# Substitutions in a minibinder against a Chitinophaga DUF1569 protein

A histidine, grouped with others on the target's helices, marks a polar spot in a binding site otherwise formed largely by loops. The target is a DUF1569 domain-containing protein from Chitinophaga, and the design is a 93-residue minibinder. All structures and binding effects described here are computed by a model, not measured in the laboratory.

Target sequence: MMATDFLTAPQLTVYLERLHEDTPAVWGKMNAIQMLEHLGAALQASCNTKGPQEVVTPPEKIDQYKAFLHNDQEIRRHTPSPLQGEIPPPPRAADIATAADRLLEEVNNFHTYFQQLPERQTVHHIFGLLDYNEWLLFHKKHIEHHFRQFAVL

Starting binder sequence: GLMEKVKDKILSQDYEYEGQKLTVDAEPDPENPKNIKIKIKNEDGEEENLLARVFYSEVNDDEIEANVVVIPSADMDPGEVPLEPLFTFYLKR

Predicted starting complex, target first:
């Protein structure tokens, strides 16, 4: 499925309807509300000039990392870093319906932000400067990863 | 400062991975004040050392978001690097 078809309210709702407040994560420490808010924060960061301004990846490796965005490889479920996801931020939404509505709003804001100025690029701290197409690829992989984490994808 | 608050947050938690307790130590990097060194030991005595950079952004007048991001080593492939912050903390100013 193309990233532009995936990152739509109709398509994401297919998965969100399977998600309940008590749906357990298959791995990690997040609950369902925390996971949805984590995804929303990533979408906001892609549109925020006050987000990361520095790239931690060595400049010579950036092309290799960007090639990962263009392939079909998943983000690994059980990353080798055992601390990943051990301390989730506290949930802010009162319920999962509110968290899901907020995520869909952030997806729409993401599309609007880049479609208003097609040449926009913003920084990802690992991948460097990403344009709209590269952010679409990232957000698709990222959302798929967490939907697999909760067994709704 | 903020880095000491980040260190304290990391050290104040209990960690578990695949049913094993983890011993975690964290220390600001003396060579780069934006970085923090993290040591992880599992119950088998295996150690992992991570270098991470801490990114700060204001949430509101009273809160700062701190994102702890693993710095890729020369030997890491994209699928092996955490592509998300290792931690996200909310700190009081």
């Amino acid at each position: 499925m193309m990233a532009t078809d995936f990152l739509t309210a109709p398509q994401l709702t297919v998965y969100l309807e399977r998600l309940h407040e008590d749906t357990p994560a298959v791995w990690g420490k997040m609950n369902a509300i925390q996971m949805l808010e984590h995804l929303g924060a990533a979408l906001q960061a892609s549109c925020n000039t006050k987000g990361p301004q520095e790239v931690v990846t060595p400049p010579e490796k950036i092309d290799q990392y960007k090639a990962f965005l263009h392939n079909d490889q998943e983000i690994r479920r059980h990353t080798p870093s055992p601390l990943q996801g051990e301390i989730p931020p506290p949930p802010r939404a009162a319920d999962i319906a509110t968290a899901a509505d907020r995520l869909l709003e952030e997806v729409n804001n993401f599309h609007t932000y880049f479609q208003q100025l097609p040449e926009r690029q913003t920084v990802h701290h690992i991948f460097g400067l990403l344009d709209y197409n590269e952010w679409l690829l990232f957000h698709k992989k990222h959302i798929e990863h967490h939907f697999r984490q909760f067994a709704v994808l | 400062g903020l880095m000491e608050k980040v260190k304290d947050k990391i050290l104040s938690q209990d960690y578990e991975y695949e049913g094993q307790k983890l011993t975690v130590d964290a220390e600001p990097d003396p060579e780069n004040p934006k970085n923090i060194k993290i040591k992880i030991k599992n119950e088998d005595g295996e150690e992992e050392n991570l270098l991470a950079r801490v990114f700060y952004s204001e949430v509101n007048d009273d809160e700062i978001e701190a994102n702890v991001v693993v710095i890729p080593s020369a030997d890491m492939d994209p699928g092996e690097v955490p592509l998300e912050p290792l931690f996200t903390f909310y700190l009081k100013r």

In the starting complex, binder E84 hydrogen-bonds to that histidine, target H38, and to target H142 and H146. Nonpolar binder side chains cover target P82, L83 and I87, while a long binder loop lies across target Y65. Salt bridges reach target E54 and R92. Each step alters the incumbent, the best design so far, and is compared with it.

## Step 1

Substituting E to I at position 80 leaves the ranking about the same. In the long binder loop, glutamate only grazes target R76 and P80, whereas isoleucine rests against target R76 and T79. The salt bridge from binder E63 to target R92 disappears, perhaps offsetting the new packing. The starting design remains the incumbent.

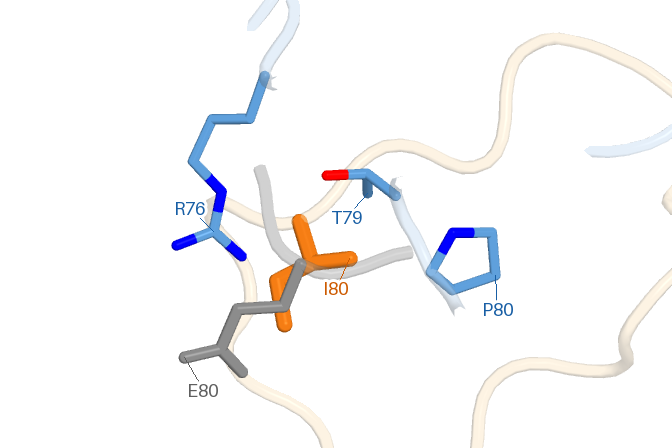
E to I at position 80 near target R76, T79 and P80, with the old side chain gray, the new one orange and target residues blue. Here and below, any dashes link polar atoms that lie close in one sampled model; the text goes by what most predictions agree on, which may be fewer bonds.

## Step 2

With Q to M at position 13, predicted affinity holds roughly steady. Either side chain lies against target I87 from this loop position, so methionine's greater hydrophobicity finds no new partner. Some contacts lapse elsewhere, including that of binder Y15 with target I87. Glutamine stays.

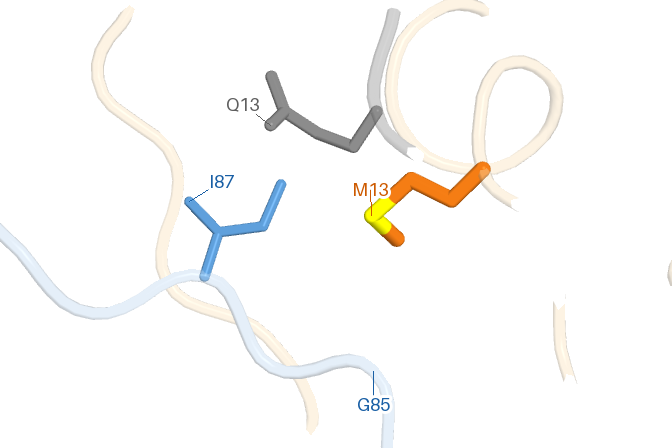
Q to M at position 13, with target G85 and I87.

## Step 3

The design with G to D at position 79 ranks higher. The loop glycine scarcely reaches target R76, but aspartate makes both a salt bridge and a backbone hydrogen bond with it. Pairing a carboxylate with arginine plausibly anchors the loop, and replacing glycine may also limit its flexibility. Farther away, binder S57 and E65 engage target K50. This design becomes the incumbent.

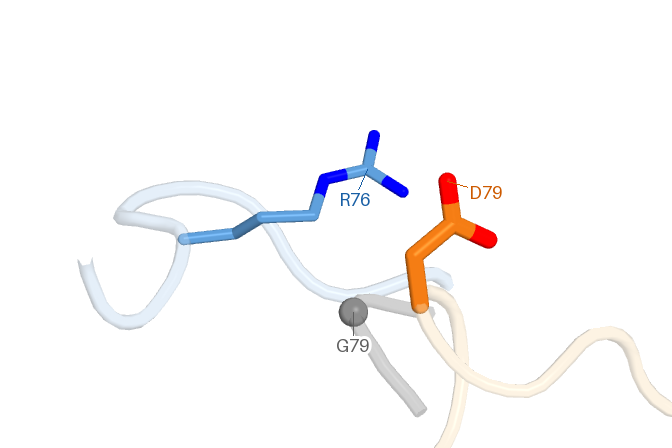
G to D at position 79, with target R76.

## Step 4

E to V at position 80 is neither favored nor disfavored by the calculation. Valine keeps the loop's contact with target P80 and adds target T79, while contacts elsewhere come and go. As with isoleucine, extra nonpolar packing here brings no net benefit, and the incumbent stands.

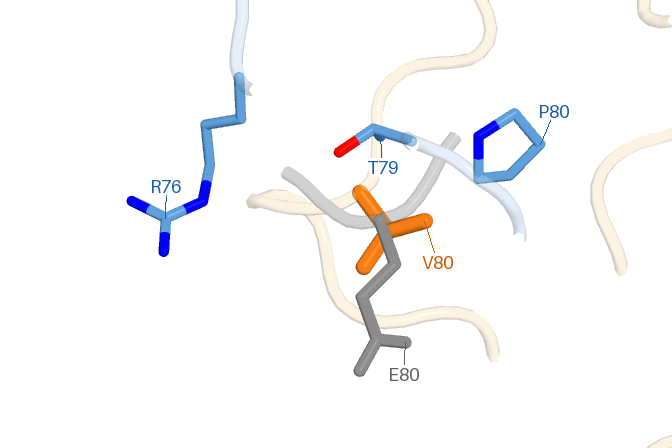
E to V at position 80, beside target R76, T79 and P80.

## Step 5

Four substitutions arrive together: K to E at position 9, Y to F at position 17, F to M at position 55, and V to F at position 70. Predicted affinity rises.

On the third strand, binder M55 keeps target E54 as a partner and exchanges target V56 and H125 for Q53, a shift that may suit its flexible side chain. Binder F17 meets target P82 from a loop, just as tyrosine does. With either residue, helix position 9 has no lasting target contact, and strand position 70 only brushes target V56 and I126. No single substitution can be credited, and all four are carried forward.

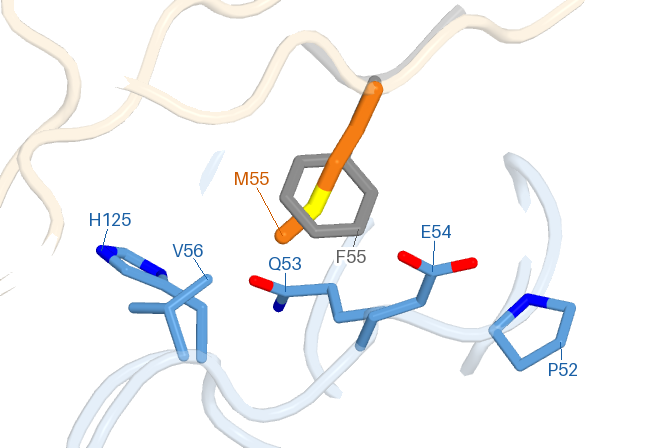
F to M at position 55, with target P52, Q53, E54, V56 and H125.

## Step 6

E to D at position 84 ranks about level with the incumbent. The shorter loop side chain preserves the hydrogen bonds to target H38, H142 and H146, trading packing against target H142 for contact with target Q84. The histidines appear to accept a carboxylate at either length. Glutamate is retained.

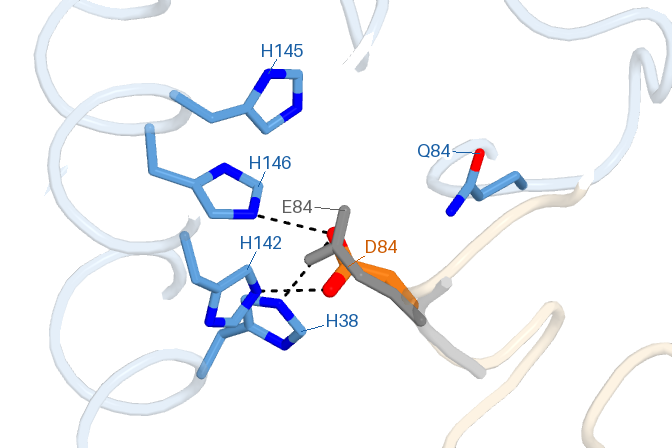
E to D at position 84, among target H38, Q84, H142, H145 and H146.

## Step 7

After P to E at position 78, predicted affinity is essentially unchanged. The loop proline sits against target Q64 and Y65, while glutamate keeps the tyrosine contact and hydrogen-bonds to the glutamine. Binder M76 also gains backbone hydrogen bonds to target K61 and Y65. The cost of removing water from a charged group, or packing lost nearby, may cancel these additions. The substitution is not kept.

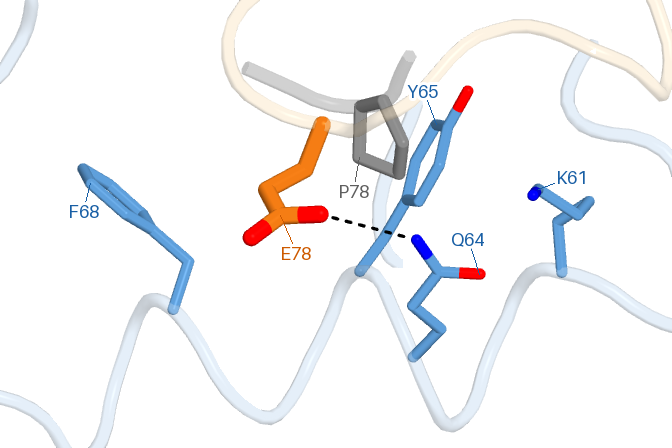
P to E at position 78, with target K61, Q64, Y65 and F68.

## Step 8

This step combines D to E at position 14, E to L at position 48, F to V at position 70, and D to G at position 79. The result is a poorer predicted binder.

Loop position 14 and strand positions 48 and 70 make only glancing contact before and after. Glycine at position 79 gives up the backbone hydrogen bond to target R76. Step 3 makes that reversal a likely contributor, although the other substitutions cannot be excluded. All four are discarded.

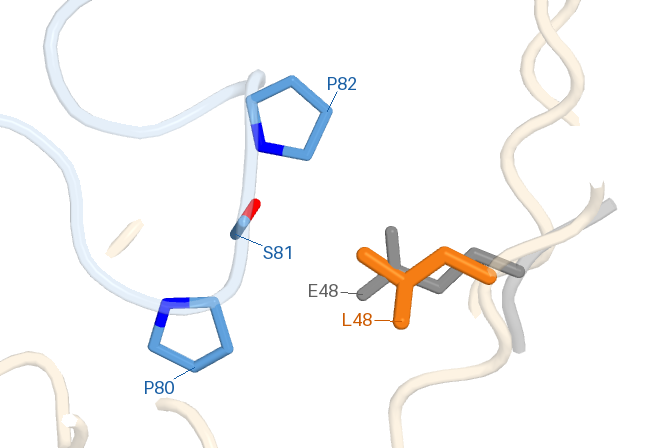
E to L at position 48, near target P80, S81 and P82.

## Step 9

With F to N at position 87, predicted affinity falls. Phenylalanine on the fifth strand presses against target L83 and I87, which asparagine hardly reaches. A small polar amide is probably a poor replacement for an aromatic ring on this hydrophobic patch. Phenylalanine stays.

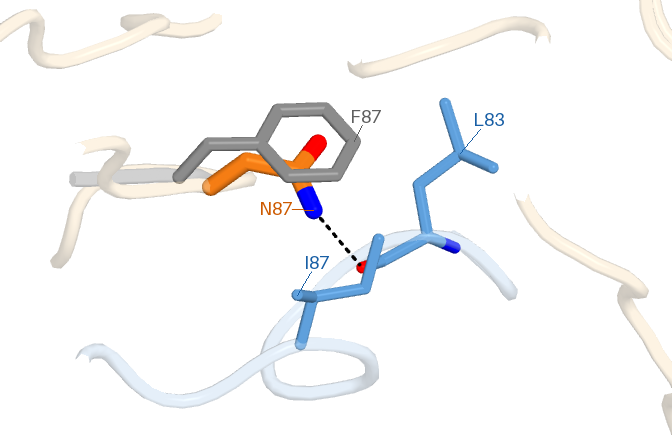
F to N at position 87, with target L83 and I87.

## Step 10

V to I at position 69 makes little difference to the ranking. Both residues contact target V56 and H125 from the fourth strand, so there seems to be room for an extra carbon but no reward for it. Binder L83 gains a backbone hydrogen bond to target H125 without evident benefit. The incumbent keeps valine.

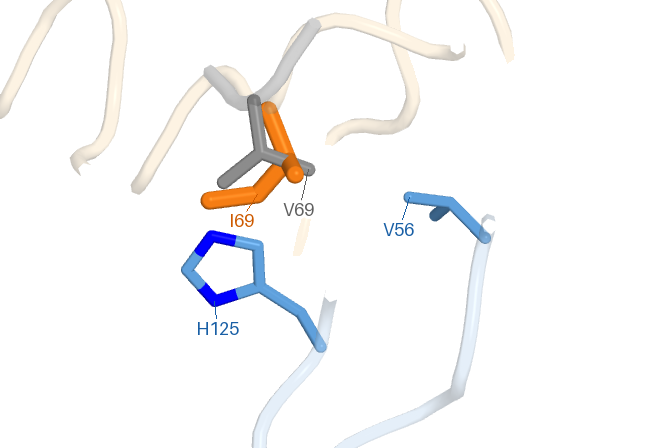
V to I at position 69, beside target V56 and H125.

## Step 11

E to R at position 63 is disfavored by the calculation. Glutamate on the fourth strand forms a salt bridge with target R92, while arginine finds no stable partner. Losing that attraction is the likely cause, possibly compounded by repulsion between like charges. The substitution is dropped.

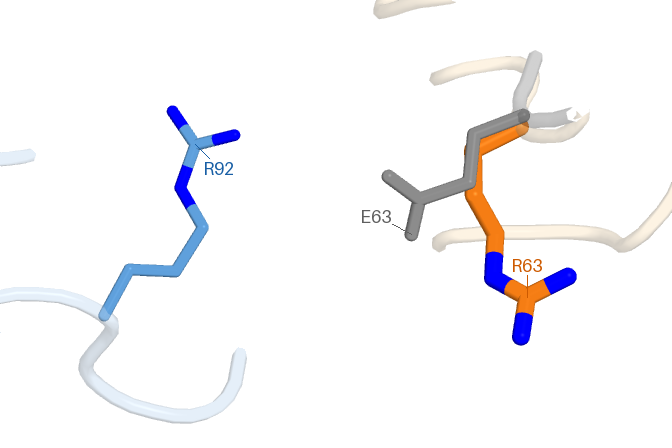
E to R at position 63, with target R92.

## Step 12

The variant with V to A at position 81 is expected to be a weaker binder. Both loop residues touch target Y65, but alanine offers the ring less nonpolar surface. Binder P78 also loses contact with target Q64, which suggests a less snugly seated loop. Valine is retained.

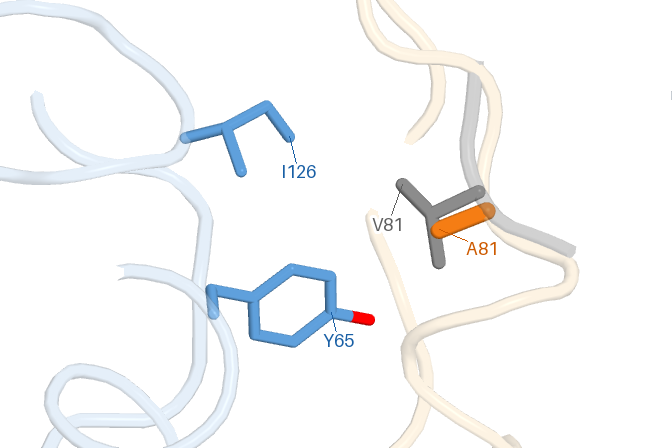
V to A at position 81, near target Y65 and I126.

## Step 13

Q to F at position 13 ranks lower. The loop residue still meets target I87, but binder L22, M55 and V69 lose contact with target P82, Q53 and V56, respectively. Since flexible methionine is tolerated here, the rigid ring may disturb how the binder sits, though the local contacts do not show why. The incumbent is unchanged.

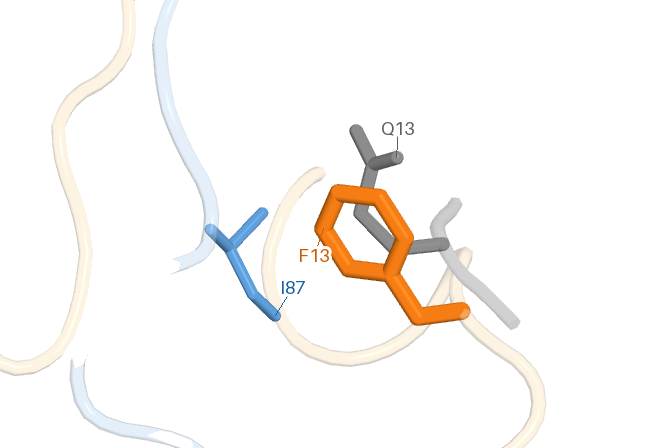
Q to F at position 13, with target I87.

## Step 14

E to Q at position 80 gives a comparable predicted binder. The neutral amide lies against target P80 just as the acid does. Together with the isoleucine and valine results, this suggests that charge matters little at this loop position. Glutamate remains.

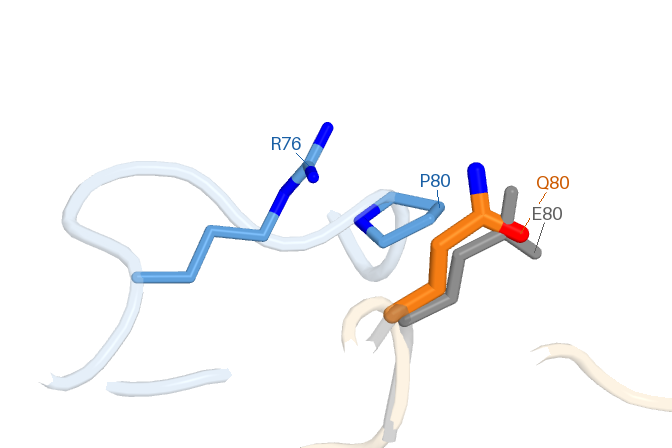
E to Q at position 80, beside target R76 and P80.

## Step 15

After E to F at position 63, predicted affinity falls. The strand loses its salt bridge to target R92, and the ring makes no persistent contact in return. A neutral replacement and a positive one both rank lower, so the missing carboxylate is the simplest shared explanation. The incumbent stands.

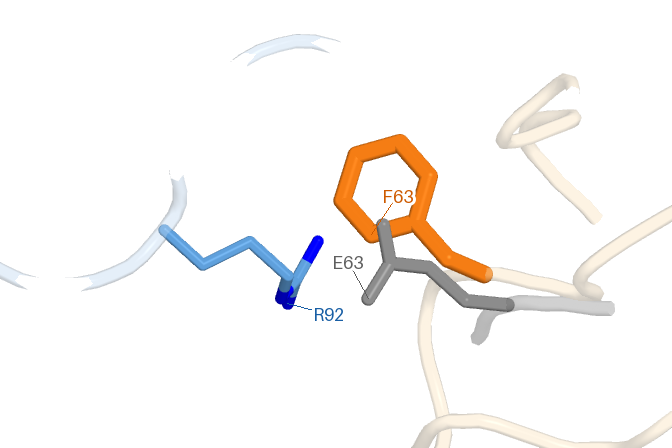
E to F at position 63, with target R92.

## Step 16

E to R at position 16 leaves the ranking much as it is. Arginine could in principle pair with target E86, but both loop side chains only skim that residue, and no salt bridge forms. The substitution is not carried forward.

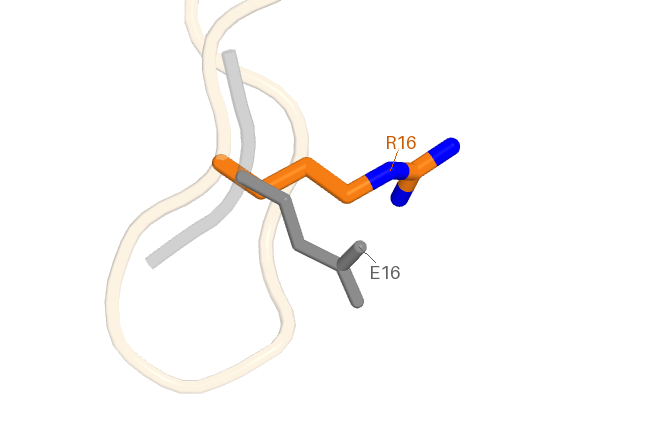
E to R at position 16, with no target residue close enough to draw.

## Step 17

The variant with P to I at position 78 is expected to be a stronger binder. Isoleucine keeps proline's contact with target Y65, leaves target Q64 and reaches target F68 and F127, setting a branched hydrocarbon among aromatic rings. Binder M76 gains backbone hydrogen bonds to target K61 and Y65, but these also appear with glutamate in step 7, where the ranking holds level. Hydrophobic packing is therefore the likelier explanation. This design becomes the incumbent.

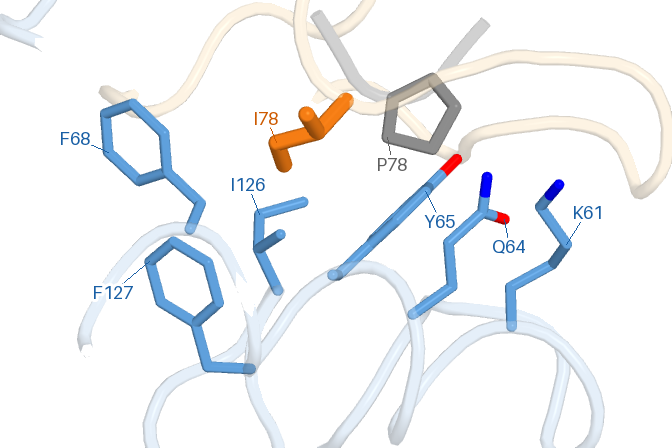
P to I at position 78, with target K61, Q64, Y65, F68, I126 and F127.

## The final design

The design from step 17 is the best overall and ranks far higher than the start, with a confidently predicted interface. It carries binder E9, F17, M55, F70, I78 and D79.

Final binder sequence: GLMEKVKDEILSQDYEFEGQKLTVDAEPDPENPKNIKIKIKNEDGEEENLLARVMYSEVNDDEIEANVVFIPSADMDIDEVPLEPLFTFYLKR

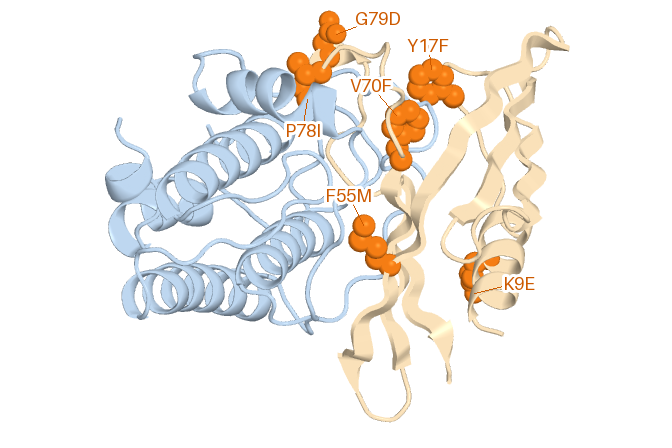
The final complex, with the target pale blue, the binder pale orange and side chains that differ from the start as orange spheres.

## What this target wants from a binder

The predictions favor substantial nonpolar side chains on two patches. Isoleucine at binder position 78 fits among target Y65, F68 and F127, supported by valine at position 81. Phenylalanine at binder position 87 covers target L83 and I87.

They also favor acids with definite partners: binder D79 at target R76, and binder E63 at target R92. At binder position 84, glutamate and aspartate serve the target histidines about equally, though nothing else is tested there. Binder E9, F17, M55 and F70 are supported only as a group, while binder positions 16, 69 and 80 tolerate the replacements tried.

The calculations argue against removing the acid at binder position 63, returning to glycine at 79, shrinking 81 to alanine, putting a small polar residue at 87, or placing phenylalanine at 13.